Variants of an antibody Fv against Nmul_A0195

The target is the UPF0102 protein Nmul_A0195 from Nitrosospira multiformis: MTLRLKGNQAERYAEAFLAGHRLVLVQRNYRCRFGEIDLIMRDGETLVFVEVRMRTNRNFGDAGSSITLSKQRKVVRAARHYLLSLRTEPCCRFDAVLLSGNEGRDIEWIRNAFDVNYS

The starting Fv, with heavy (H:) and light (L:) chains each numbered sequentially: VH: QVQLQQSGPRLVRPSQTLSLTCAISGDSISSRGYMWSWIRQSPSRGLEWLGRTYYISGWGDKYAVSVESRITVNPDTSRNQFTLQLNSVTPEDTALYYCARARETELGEYYPDYWGQGTLVTVSS VL: QSALTQPASVSGSPGQSITISCTGTSSDVRGIGGVHWYQQHPDKAPKVLLYEDSKRPSGVSSRFSGSKSGNTASLTISGLQAEDQADYHCQSLGKLTTPVFGGGTKLTVL

All structures and binding outcomes here are computed predictions, not measurements.

The first variant pairs L:Ser92Ile with L:Thr97Tyr. L:Ser92 makes no lasting contact, while L:Thr97 rests against target Arg80, Leu83 and Glu89 and hydrogen-bonds to Glu89 (target residues carry no prefix). In the prediction, the pair seems to hurt binding, so the starting design remains the incumbent, the best so far. No reliable pose emerges; tyrosine may be too bulky here, but either mutation could be responsible.

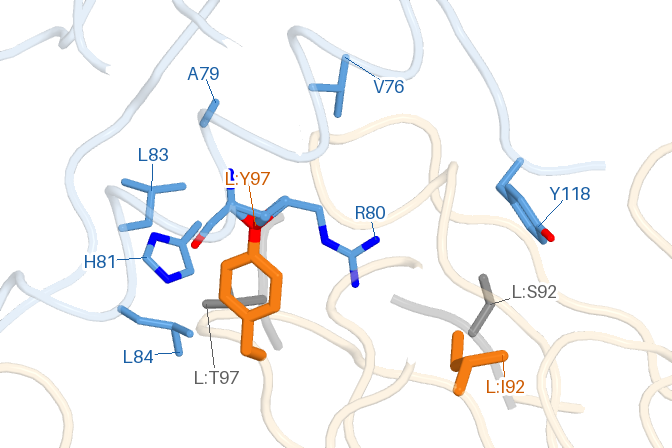
L:Thr97Tyr and L:Ser92Ile, with old side chains in gray, new ones in orange, and target residues including Arg80, Leu83 and Leu84 in blue. The close-ups each come from a single predicted structure, whose polar contacts are dashed; the text goes by what most predictions agree on, which may be fewer bonds.

L:Gly34Ala adds a methyl group at a CDR-L1 position with no stable contact. The variant is predicted to bind more strongly than the incumbent and replaces it. The alanine makes no stable contact either, but the pose shifts: H:Arg52 replaces H:Tyr54 in bonding to the Leu84 backbone, and H:Lys62 and H:Tyr63 reach Arg87. The benefit may be indirect, perhaps through a stiffer loop.

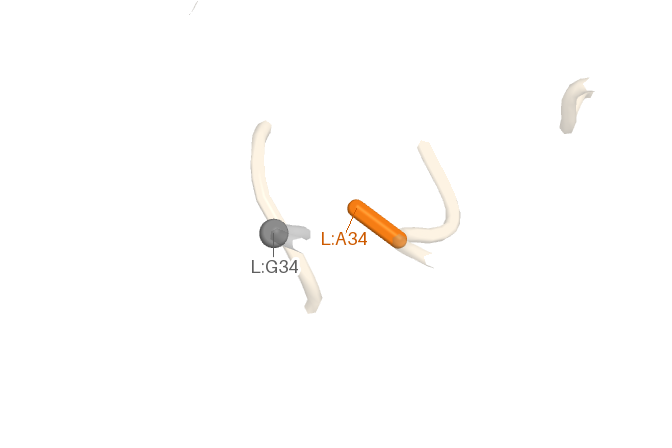
L:Gly34Ala, with no target residue near enough to show.

L:Ile32Leu and L:Gly33Asn change two CDR-L1 residues whose backbones hydrogen-bond to Asn117. Predicted engagement of the target intensifies greatly, and both are kept. In another shifted pose, L:Leu32 lies against Phe94 and Val116, while its backbone and L:Asn33 both hydrogen-bond to Arg80. H:Glu104 also gains a salt bridge to Arg77, and the Leu84 bond returns to H:Tyr54. Covering a hydrophobic patch while giving Arg80 polar partners plausibly explains the gain, though the credit cannot be divided.

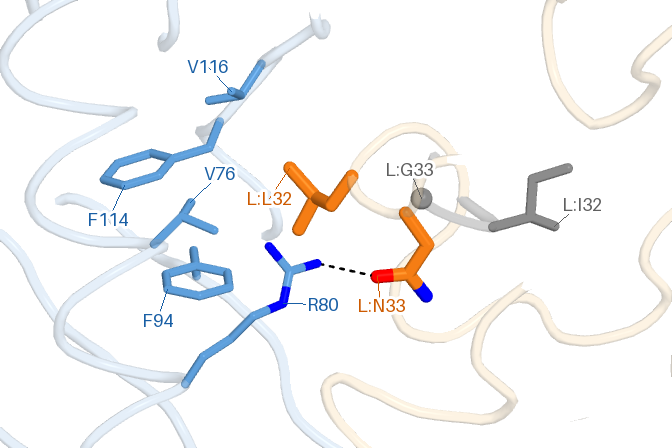
L:Ile32Leu and L:Gly33Asn near Arg80, Phe94 and Val116, with the old binder overlaid on the new pose.

Next come H:Glu109Ile and L:Lys95Gly. The CDR-H3 glutamate forms a salt bridge with Arg80 and a hydrogen bond with Tyr118; the CDR-L3 lysine lies along Glu89, Pro90 and Cys91. Predicted binding is about the same, and the incumbent stays. Isoleucine still leans on Arg80, glycine only grazes Glu89, and the pose moves. New heavy-chain contacts with Arg87 may offset the lost bonds.

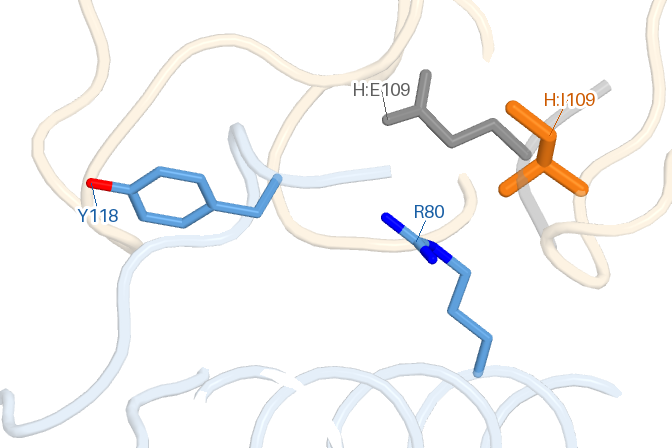
H:Glu109Ile beside Arg80 and Tyr118.

H:Arg32Ser removes a CDR-H1 positive charge near Arg33, and H:Gly108Ala enlarges a CDR-H3 residue that just brushes Arg77 and Arg80. The computed result is a loss in affinity, so neither is kept. Serine makes no lasting contact, while alanine presses against Phe34, Arg77 and Arg80. H:Glu104 switches from Arg77 to Arg33 and H:Thr105 leaves Tyr118, suggesting that the added methyl may displace the loop.

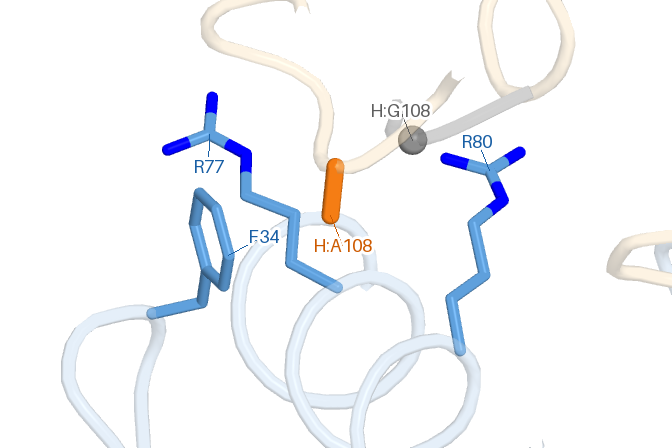
H:Gly108Ala among Phe34, Arg77 and Arg80.

H:Glu109Lys reverses the charge facing Arg80 and Tyr118. This seems to hurt modelled binding severely, and it is dropped. There is no trustworthy pose to inspect. Since neutral isoleucine is tolerated here alongside L:Lys95Gly, repulsion from Arg80 is a likelier cause than the missing salt bridge alone.

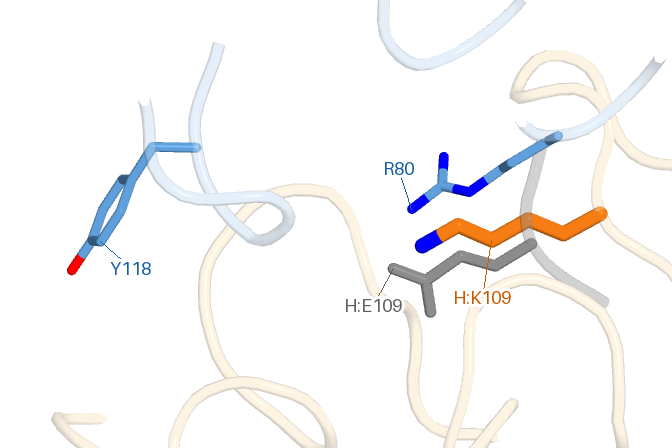
H:Glu109Lys with Arg80 and Tyr118.

H:Asp61Glu in CDR-H2 and L:Gly94Leu in CDR-L3 alter residues with no persistent target partner. The variant is predicted to bind more strongly than the incumbent, and both mutations carry forward. H:Glu61 still has no partner, and L:Leu94 only skims Glu89. Elsewhere, H:Ile56 meets His81 and H:Lys62 meets Leu84, while CDR-L3 loses some contact. These changes do not clearly explain the gain.

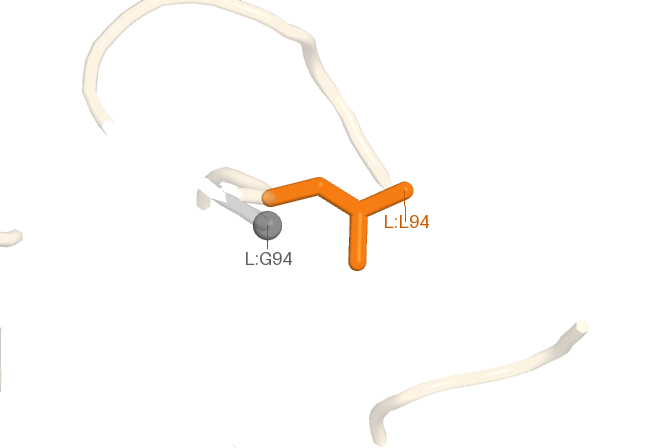
L:Gly94Leu, with no target residue within drawing range.

H:Tyr54Ile comes with L:Leu32Val. The CDR-H2 tyrosine sits on Leu84 and hydrogen-bonds to its backbone; the leucine covers Phe94 and Val116. Predicted engagement wanes, and the incumbent holds. Isoleucine lacks the hydroxyl and hardly reaches Leu84, while the shorter valine trades its hydrophobic partners for Val76. Either loss of reach could account for the result.

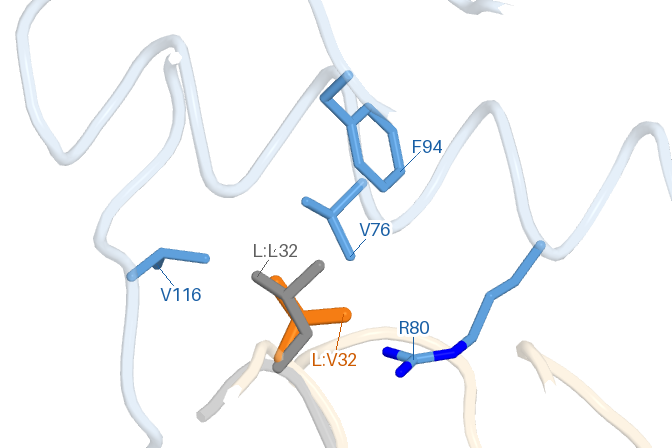
L:Leu32Val near Val76, Arg80, Phe94 and Val116.

H:Arg32Lys and L:Leu32Ile are conservative swaps, one against Arg33 and the other against Phe94 and Val116. Computed binding is essentially the same, so neither is adopted. Lysine loses touch with Arg33. Isoleucine gives up the backbone bond to Arg80 but keeps both hydrophobic partners and adds Val76, which suggests that either isomer can cover this patch.

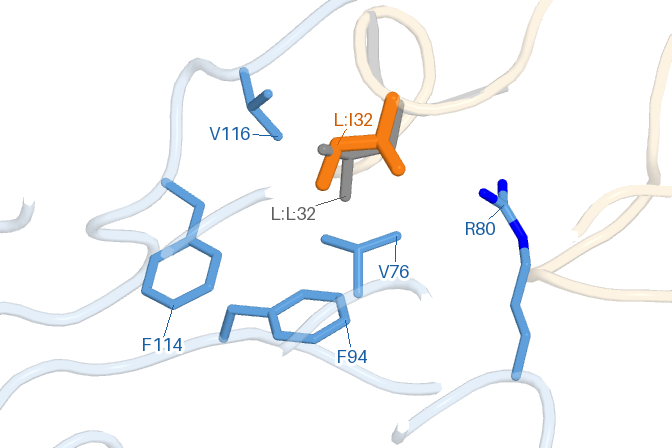
L:Leu32Ile with Val76, Arg80, Phe94 and Val116.

H:Gly108Glu and L:Thr97His change the glycine near Arg77 and Arg80 and the threonine against Arg80, Leu83 and Glu89. The prediction is a large loss in affinity, and the pair is discarded. Glutamate reaches Phe34 and His81, and histidine bonds to the Arg80 backbone, but H:Glu104 loses its Arg77 salt bridge. Larger side chains may make their new contacts at the expense of the surrounding fit.

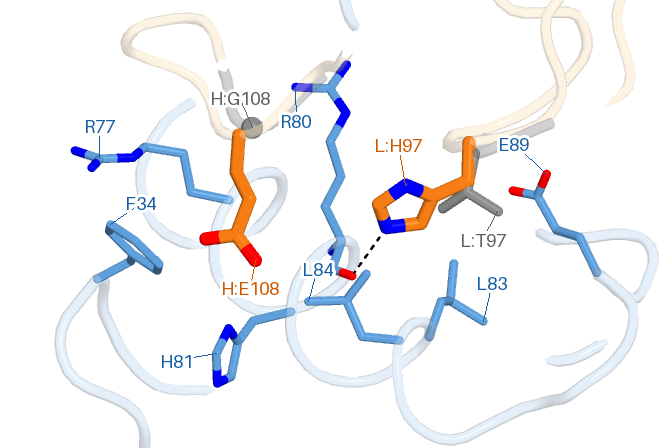
L:Thr97His and H:Gly108Glu amid Phe34, Arg77, Arg80, His81, Leu83 and Glu89.

L:Gly31Leu replaces a glycine lightly touching Val116 and Asn117, and L:Thr97Val exchanges the hydroxyl bonded to Glu89 for a methyl. Together they seem not to matter for predicted binding, and the incumbent stays. Leucine finds no stable partner, while valine retains threonine's packing and its backbone bond to Glu89. Compact shape probably matters more here than the hydroxyl.

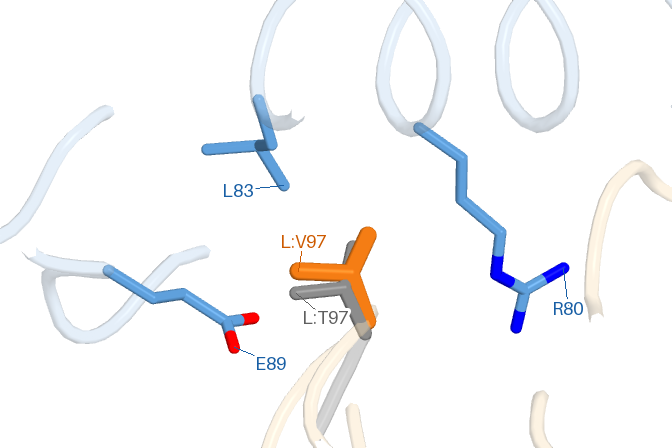
L:Thr97Val against Arg80, Leu83 and Glu89.

H:Glu109Asp shortens the acidic partner of Arg80 and Tyr118 by a methylene. The variant is expected to bind less strongly than the incumbent and is set aside. Both the salt bridge and the hydrogen bond survive, so the contacts do not explain the decline. Holding them with a shorter side chain might strain the loop.

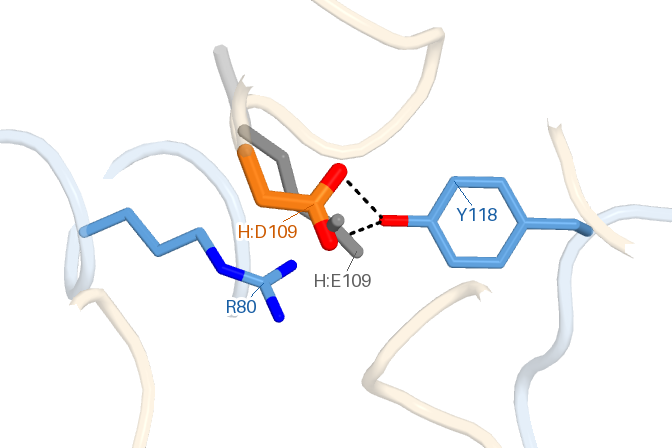
H:Glu109Asp next to Arg80 and Tyr118.

H:Gly108Gln, beside Arg77 and Arg80, is paired with L:Leu96His, which replaces a leucine nestled against Leu83, Cys92 and Phe94. Modelled engagement weakens, leaving the incumbent in place. Glutamine contacts Phe34, Arg80 and His81, and histidine keeps leucine's neighbors while bonding to Arg80. However, H:Glu104 again leaves Arg77, and L:Leu32 loses its Arg80 bond. Crowding in CDR-H3, a polar ring in a hydrophobic site, or both may be responsible.

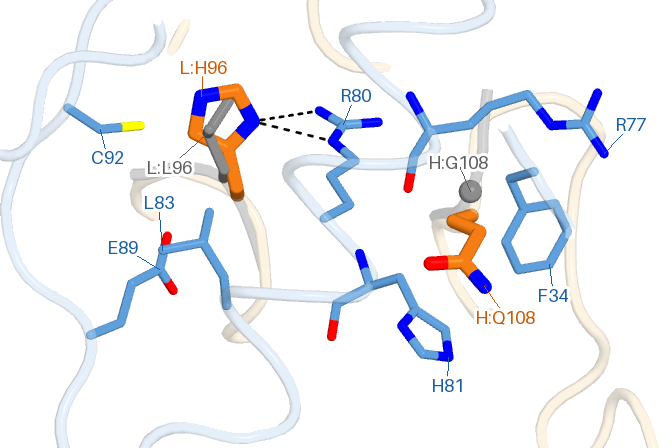
L:Leu96His and H:Gly108Gln with Phe34, Arg80, His81, Leu83 and Cys92.

H:Gly108Asp puts an acid near Arg77 and Arg80, while L:Glu52Tyr changes a CDR-L2 residue resting on Tyr118. Predicted binding is far weaker, and neither is kept. Tyrosine still meets Tyr118, and aspartate touches Phe34 and forms a salt bridge with Arg77, yet H:Ile56 loses His81 and H:Lys62 loses Leu84. A matching charge may not make up for a disturbed fit, although the tyrosine could also contribute.

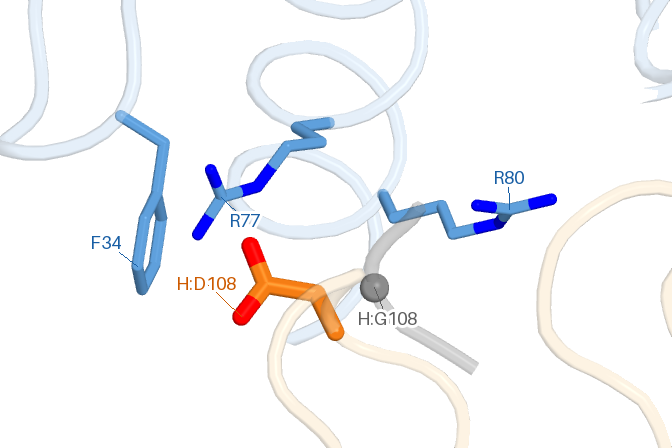
H:Gly108Asp near Phe34, Arg77 and Arg80.

The best design overall carries L:Ile32Leu, L:Gly33Asn, L:Gly34Ala, L:Gly94Leu and H:Asp61Glu. It has a confidently modelled interface and is predicted to bind far better than the start: VH: QVQLQQSGPRLVRPSQTLSLTCAISGDSISSRGYMWSWIRQSPSRGLEWLGRTYYISGWGEKYAVSVESRITVNPDTSRNQFTLQLNSVTPEDTALYYCARARETELGEYYPDYWGQGTLVTVSS VL: QSALTQPASVSGSPGQSITISCTGTSSDVRGLNAVHWYQQHPDKAPKVLLYEDSKRPSGVSSRFSGSKSGNTASLTISGLQAEDQADYHCQSLLKLTTPVFGGGTKLTVL

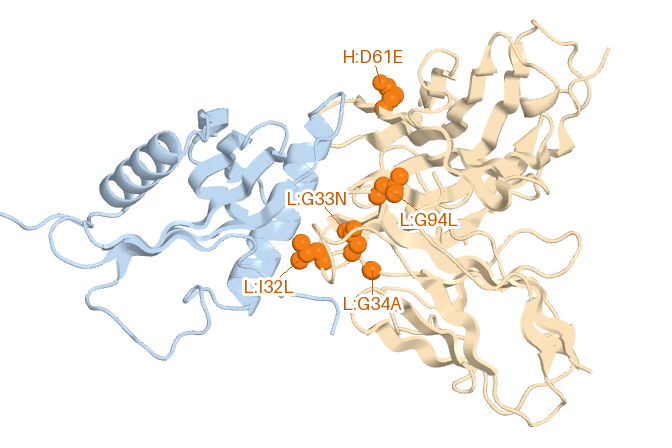
The final complex, with the target in pale blue, the binder in pale orange and the mutated side chains as orange spheres.

The predictions favor a binder that meets this target's helical arginines with acids and hydrogen-bond acceptors. H:Glu106 pairs with Arg73, H:Glu104 with Arg77 and H:Glu109 with Arg80, which also bonds to L:Asn33 and to the binder's backbone. At H:109, glutamate is preferred over aspartate, isoleucine appears tolerable, and lysine should be avoided.

They also favor nonpolar cover nearby: leucine or isoleucine at L:32 over Phe94 and Val116, leucine at L:96 against Leu83, Cys92 and Phe94, and tyrosine at H:54 on Leu84. Alanine is preferred to glycine at L:34, where it ends up against Tyr118.

Finally, they favor compact threonine or valine at L:97, with the backbone bonded to Glu89, and glycine at H:108. Every variant with a ring at the former or a side chain at the latter fares worse, although each carries a second mutation. Adding bulk there simply to gain contacts is best avoided.